A helical minibinder against a Ras association domain-containing protein

The target, a Ras association domain-containing protein from Obtectomera (possibly one domain of it): MIVRVWCESGAGWAPTHVPVTPHTSCRDVLDCCREPGDEPCLLFSVHPTHGVHVLRDTELPLEVASALGPEVQFVLKYIDGEYK

The starting binder, 63 residues long: SRQEKIDKIKMLARMIKLSTKFILRIIRKNRPLTKRAIEDIERQLRFMAEFTRQIEELLRELQ

Predicted complex (target, then binder):
């Protein structure tokens, strides 16, 4: 299964197409999509009615996509060092 | 369009790179390799084979 993940780049947002299995975790996705020299990042699900959720390391993207349906978007975002 | 085919080859090459990274991660995390880990590696190899096949077809179309 190919999961589309929107990744922040220096120039904006770009999609990355990620080949996942039913056992691929959100931690696996985060660690494989990042390049060396890394800042910490989080994976989000964005849905027009269910909202924005930070996905836990152990959640499975294919289960999230099945539960939320085709309108879900996955977003990889680097942790902002800025507080409040 | 020639540029669209080149762009797709780049996308498929990146997908192969990700498949390789997933395989290495599975091996690192599963010492010794479990049956499930072997199955997941095999799924990634099947992804890579399909991506390779698509690159080869696009290259033939660019000739």
């Amino acid at each position: 299964m190919i999961v589309r993940v929107w990744c922040e780049s220096g120039a904006g947002w770009a999609p990355t197409h990620v080949p996942v299995t039913p056992h691929t975790s959100c931690r696996d996705v985060l660690d494989c999509c990042r390049e060396p020299g890394d800042e910490p990042c989080l994976l989000f699900s964005v849905h027009p009615t269910h909202g924005v959720h930070v996905l836990r390391d152990t959640e499975l993207p294919l289960e999230v996509a099945s539960a939320l349906g085709p309108e879900v978007q996955f977003v990889l975002k680097y942790i902002d060092g800025e507080y409040k | 369009s020639r540029q669209e085919k080149i762009d797709k080859i780049k996308m498929l090459a990146r997908m192969i790179k990700l498949s390789t990274k997933f395989i290495l991660r599975i091996i690192r995390k599963n010492r010794p390799l479990t049956k499930r880990a072997i199955e997941d590696i095999e799924r990634q190899l099947r992804f890579m084979a399909e991506f390779t096949r698509q690159i080869e077809e696009l290259l033939r179309e660019l000739q």

The site combined target strand residues M1, I2 and T16 to V20, the loop from T21 to T24, and a helical stretch from R27 to C33. The binder's first helix lay across the strands and the target helix, while its second met the strands and the loop. Nothing was measured in a laboratory: both the structures and the ranking of the variants were computed.

1. The first step was D40P, in the binder's second helix, where the aspartate had hydrogen-bonded to target T21 and H23 and rested against H23. Built from the starting design, this variant was predicted to be by far the weaker binder. It could not be placed reliably on the target. Proline cannot make those side-chain hydrogen bonds and also disrupts helices, so either effect may have been responsible.

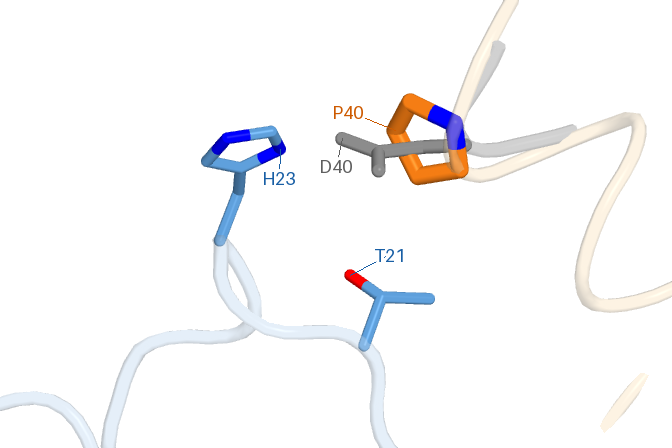
D40P overlaid on the earlier pose, with the old side chain gray, the new one orange, and target T21 and H23 blue. In every panel, a dashed line is a polar contact in that particular model; only those that persist from model to model count as bonds in the text.

2. R14I replaced a first-helix arginine that had lain against target T16 and hydrogen-bonded to it. The sequence containing it was predicted to bind much more loosely than the start, and no convincing binding mode emerged. Isoleucine has no polar side-chain group and branches close to the backbone, either of which might have suited this spot poorly.

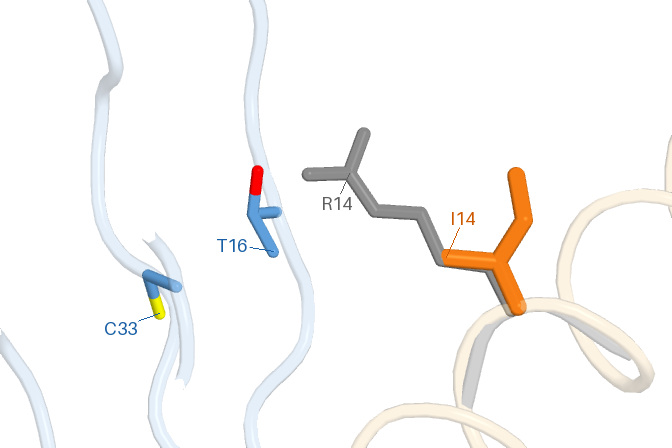
R14I overlaid on the earlier pose, beside target T16 and C33.

3. R14L exchanged the same arginine, with its hydrogen bond to target T16, for leucine. The binder was now expected to engage the target far less readily than the start, and its placement was again uncertain. Leucine sits comfortably in helices, which made lost polarity a likelier explanation than isoleucine's branching.

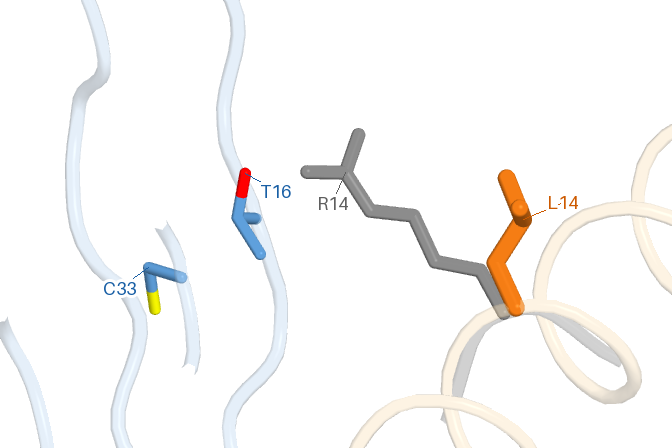
R14L superimposed on the earlier pose, with target T16 and C33.

4. R14Y put an aromatic ring where the arginine had met target T16. Also built from the start, it was much the weaker binder in the prediction, with no well-defined position on the target. If this position needed polarity, a hydroxyl at the end of a large, rigid ring apparently could not supply it.

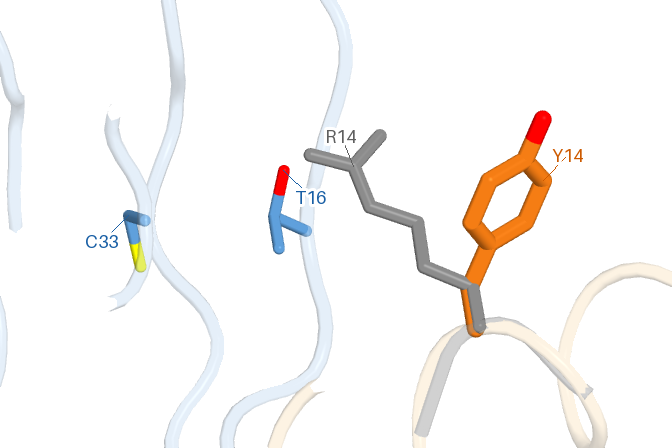
R14Y laid over the earlier pose, near target T16 and C33.

5. K21M changed a first-helix lysine that had leaned on target C32 and hydrogen-bonded to its backbone. This sequence was computed to bind far more loosely than the start, and gave no dependable complex. Methionine keeps much of lysine's length but lacks its amine, suggesting that the hydrogen bond or the charge mattered near the end of the target helix.

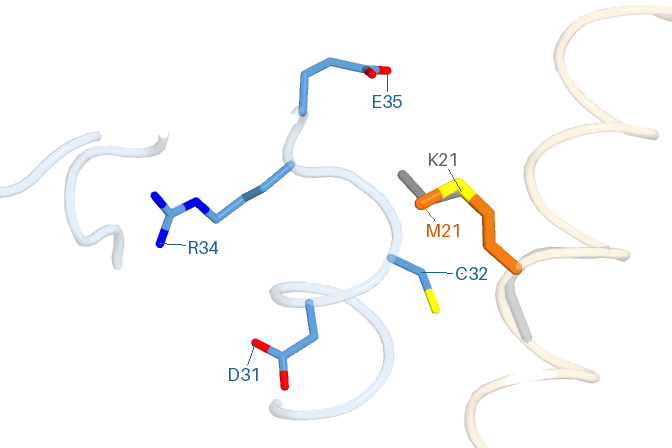
K21M overlaid on the earlier pose, with target D31, C32, R34 and E35.

6. L18S put a small polar residue in place of a first-helix leucine that had nestled against target V18, P19 and C33. The binder was predicted to bind less readily, so the start remained the best design so far. The modelled pose changed, with S18 touching target D80 and hydrogen-bonding to the backbone of G81. Serine probably offered too little nonpolar surface to hold the original patch.

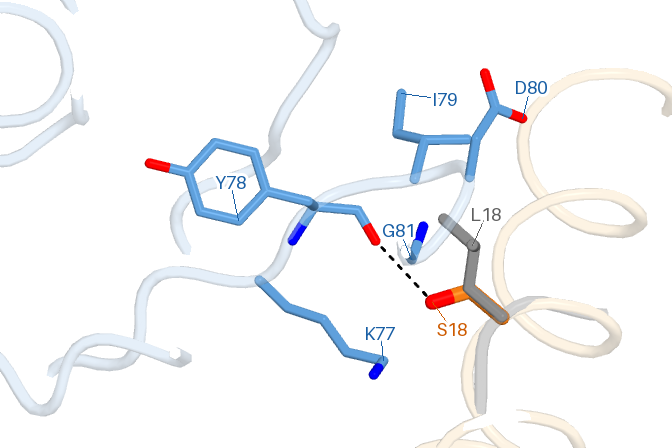
L18S with the old binder laid onto the new pose, beside target K77 to G81.

7. R14N shortened the arginine that had hydrogen-bonded to target T16 to a neutral amide. This variant was predicted to be a stronger binder than the start, and became the best design so far. N14 only grazed T16, and binder L18 lost its contact with target C33, so the contacts did not explain the gain. Taken with isoleucine, leucine and tyrosine, the result suggested a preference for a small polar side chain here.

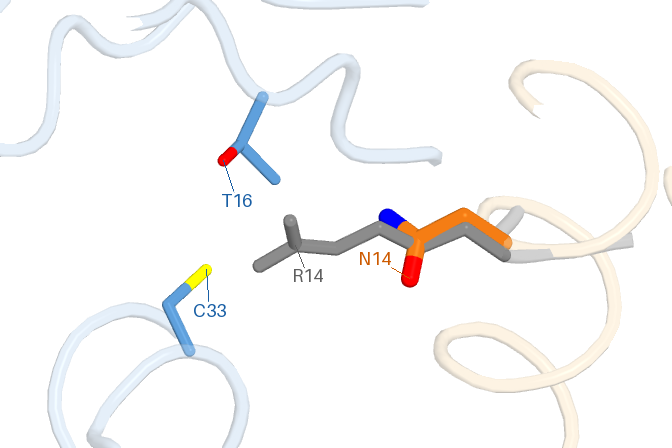
R14N beside target T16 and C33.

8. With N14 carried forward, the next change was R25N. This first-helix arginine had lain against target D28, D31 and C32, forming salt bridges with both aspartates. The new sequence was predicted to bind much more loosely than the best design so far, and could not be positioned with any certainty. Asparagine probably lacked both the reach and the charge for this acidic face of the target helix.

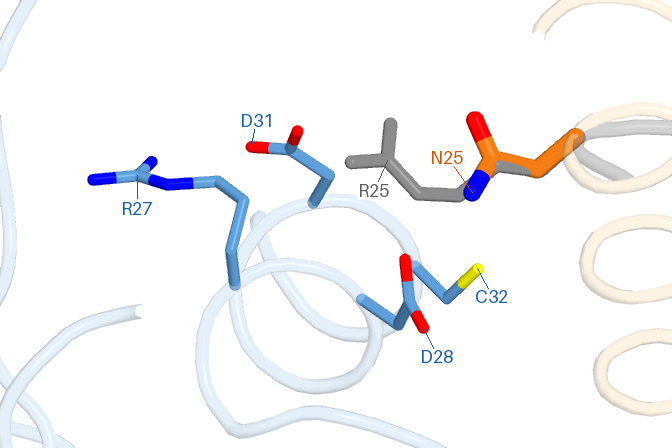
R25N overlaid on the earlier pose, with target R27, D28, D31 and C32.

9. F47M replaced a second-helix phenylalanine that had covered target M1, P19 and V20. The binder was now expected to bind more readily, and the change was kept alongside N14. M47 touched target M1 and P19 but not V20, while binder Q44 gained a contact with target T21. A flexible nonpolar chain may have let the helix settle more comfortably than the ring had.

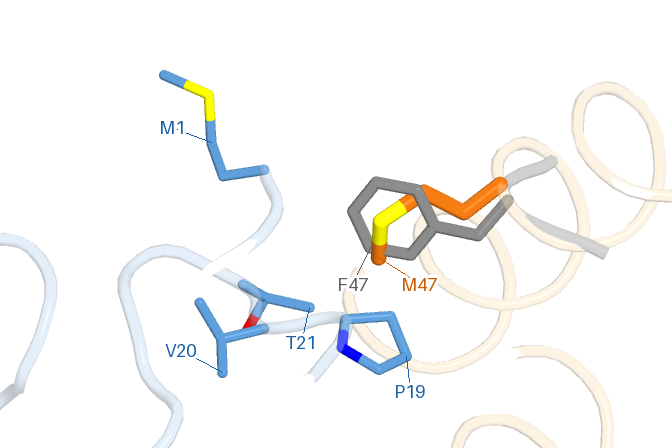
F47M among target M1, P19, V20 and T21.

10. R36A trimmed a second-helix arginine that had rested on target H23. Built from the design carrying N14 and M47, the variant was predicted to be neither appreciably stronger nor weaker, and was not kept. Alanine made no consistent contact with the target, so the arginine's contact had probably contributed little.

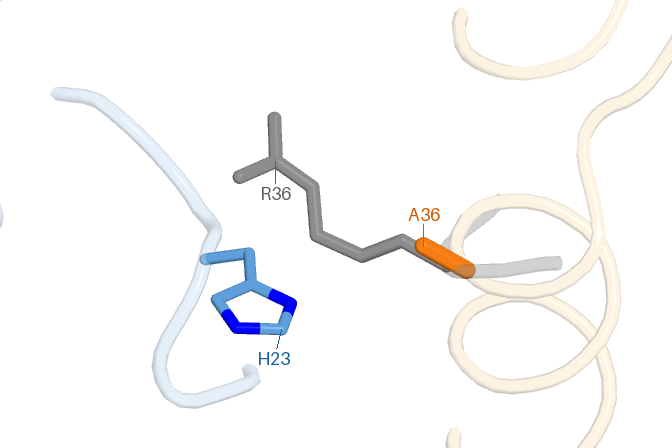
R36A next to target H23.

11. R25K substituted another positive residue for the arginine that had paired with target D28 and D31 and touched C32. The sequence containing it was modelled as binding more loosely than the best design so far. Lysine preserved both salt bridges but lost the contact with C32. Charge alone therefore seemed insufficient, and arginine's broad, flat guanidinium group may have fitted this surface better.

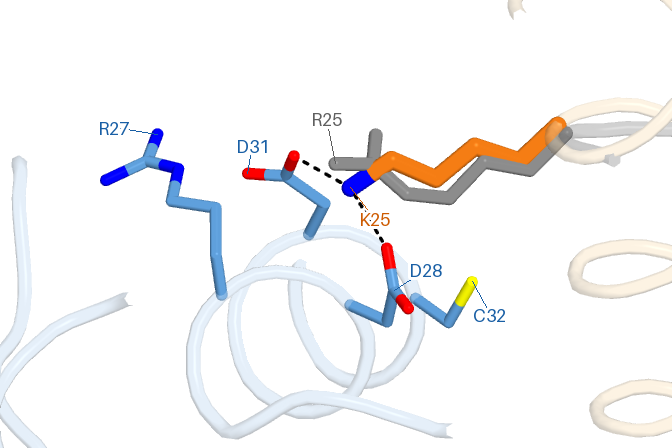
R25K facing target R27, D28, D31 and C32.

12. L18F enlarged the leucine that by then sat against target V18 and P19. The binder was predicted to bind far less readily than the best design so far. The ring reached target T16, P19, C32 and C33 but not V18, and binder R25 lost its contact with C32. It may have crowded the interface despite touching more of it. Since serine had also fared poorly, a medium-sized nonpolar residue seemed the best fit.

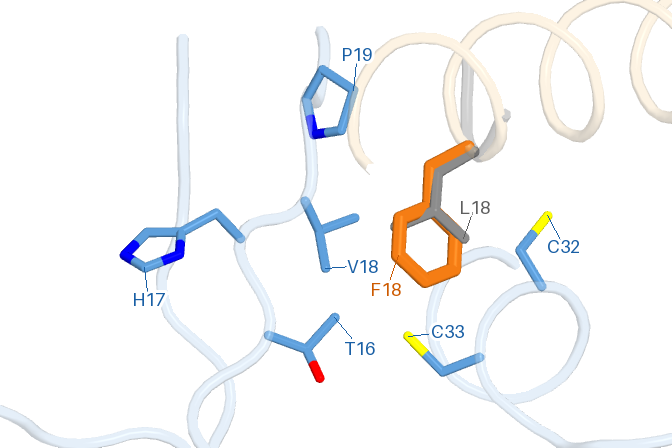
L18F among target T16 to P19, C32 and C33.

13. R43S shortened a second-helix arginine that had lain along target loop residues T21 and P22. The variant was the stronger binder in the prediction, so S43 joined N14 and M47 in the best design so far. Serine merely brushed T21, and binder Q44 gave up its own contact with that residue. The contacts offered no clear explanation, though a long charged chain may have been costly to confine against the loop.

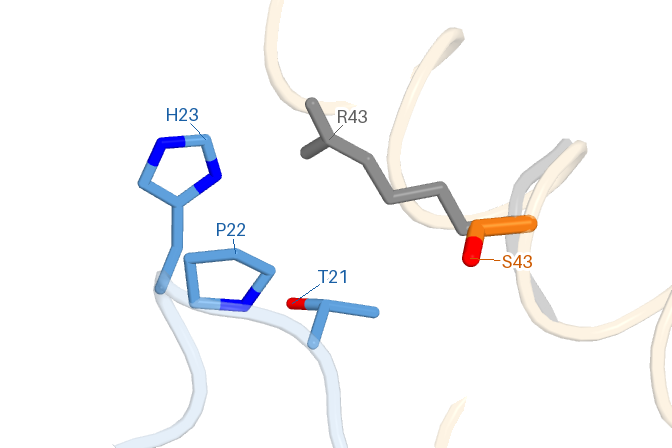
R43S beside target T21, P22 and H23.

14. S43T added a methyl group to that serine, which had only just reached target T21. This sequence was computed to bind with about the same tightness, and serine stayed. Threonine made fuller contact with T21 without any evident benefit, suggesting that either small polar residue suited the position.

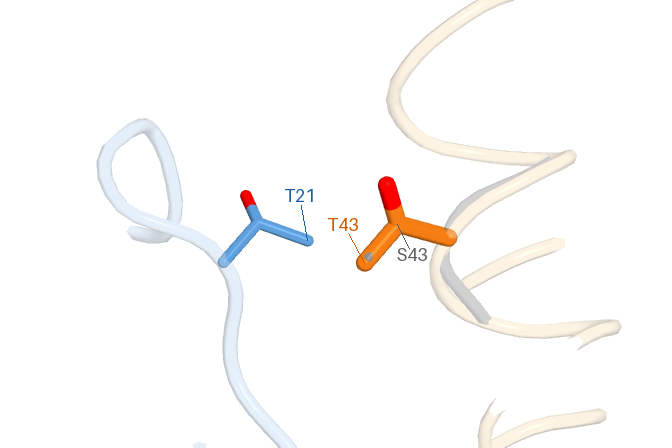
S43T next to target T21.

15. F22L reduced a first-helix phenylalanine that had spanned target V18, P19, T24, D28, V29 and C32. The binder was expected to bind much as before, and phenylalanine was retained. Leucine touched only target D28 and C32, while binder L18 gained a contact with C32. That adjustment may have compensated in part, but the contacts did not readily explain why so little was lost.

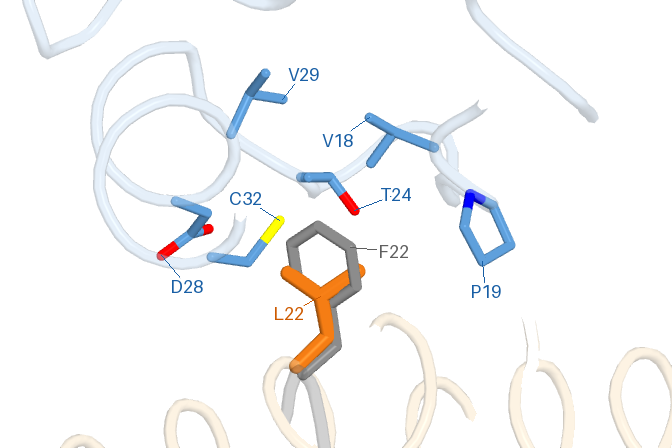
F22L surrounded by target V18, P19, T24, D28, V29 and C32.

16. R25F placed an uncharged ring where arginine had met target D28, D31 and C32. Built from the best design so far, this variant was predicted to be the weaker binder and was set aside. F25 lay against D31 and C32 without salt bridges. Binder L18 gained a contact with target C32, and binder F22 lost one with target V29. Phenylalanine seemed to supply some of arginine's packing and lysine its charge, whereas asparagine, with the largest drop, supplied neither.

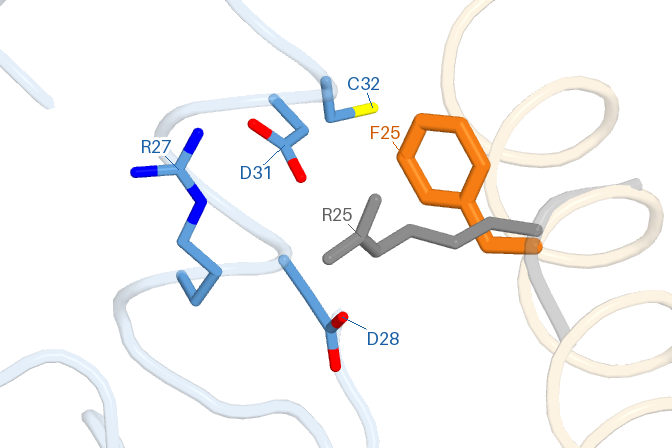
R25F facing target R27, D28, D31 and C32.

The best design overall carried R14N, F47M and R43S: SRQEKIDKIKMLANMIKLSTKFILRIIRKNRPLTKRAIEDIESQLRMMAEFTRQIEELLRELQ

It ranked far above the start, and its interface was predicted with confidence.

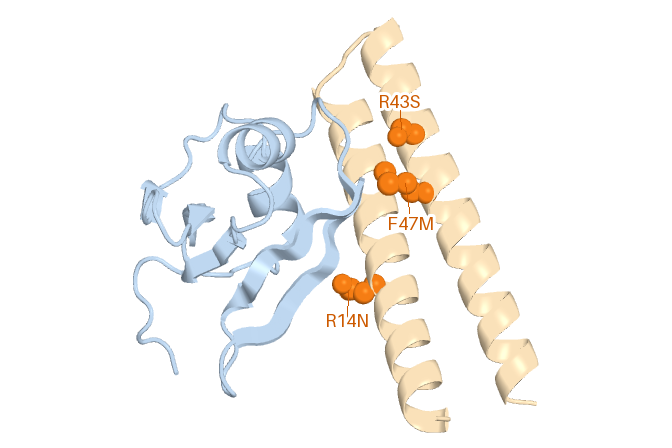
The whole final complex, with the target pale blue, the binder pale orange, and the side chains changed by R14N, F47M and R43S as orange spheres.

The predictions favored a nonpolar center around target V18 and P19, flanked by specific polar contacts. In the binder, that meant leucine at 18, phenylalanine or leucine at 22, and methionine over phenylalanine at 47. On one flank they favored arginine at 25, against target D28, D31 and C32, and lysine at 21, reaching the backbone of C32. On the other, binder D40 bonded to target T21 and H23, although only proline was tried in its place. Binder M11, M15 and F51 also covered the target strands, K29 paired with target D28, and Q44 bonded to the backbone of target P19, but none of these was varied.

At binder positions 14 and 43, the predictions favored small polar residues over arginine even though they touched less of the target, and position 36 tolerated alanine. They argued against isoleucine, leucine or tyrosine at 14, serine or phenylalanine at 18, methionine at 21, proline at 40, and every replacement tried for the arginine at 25.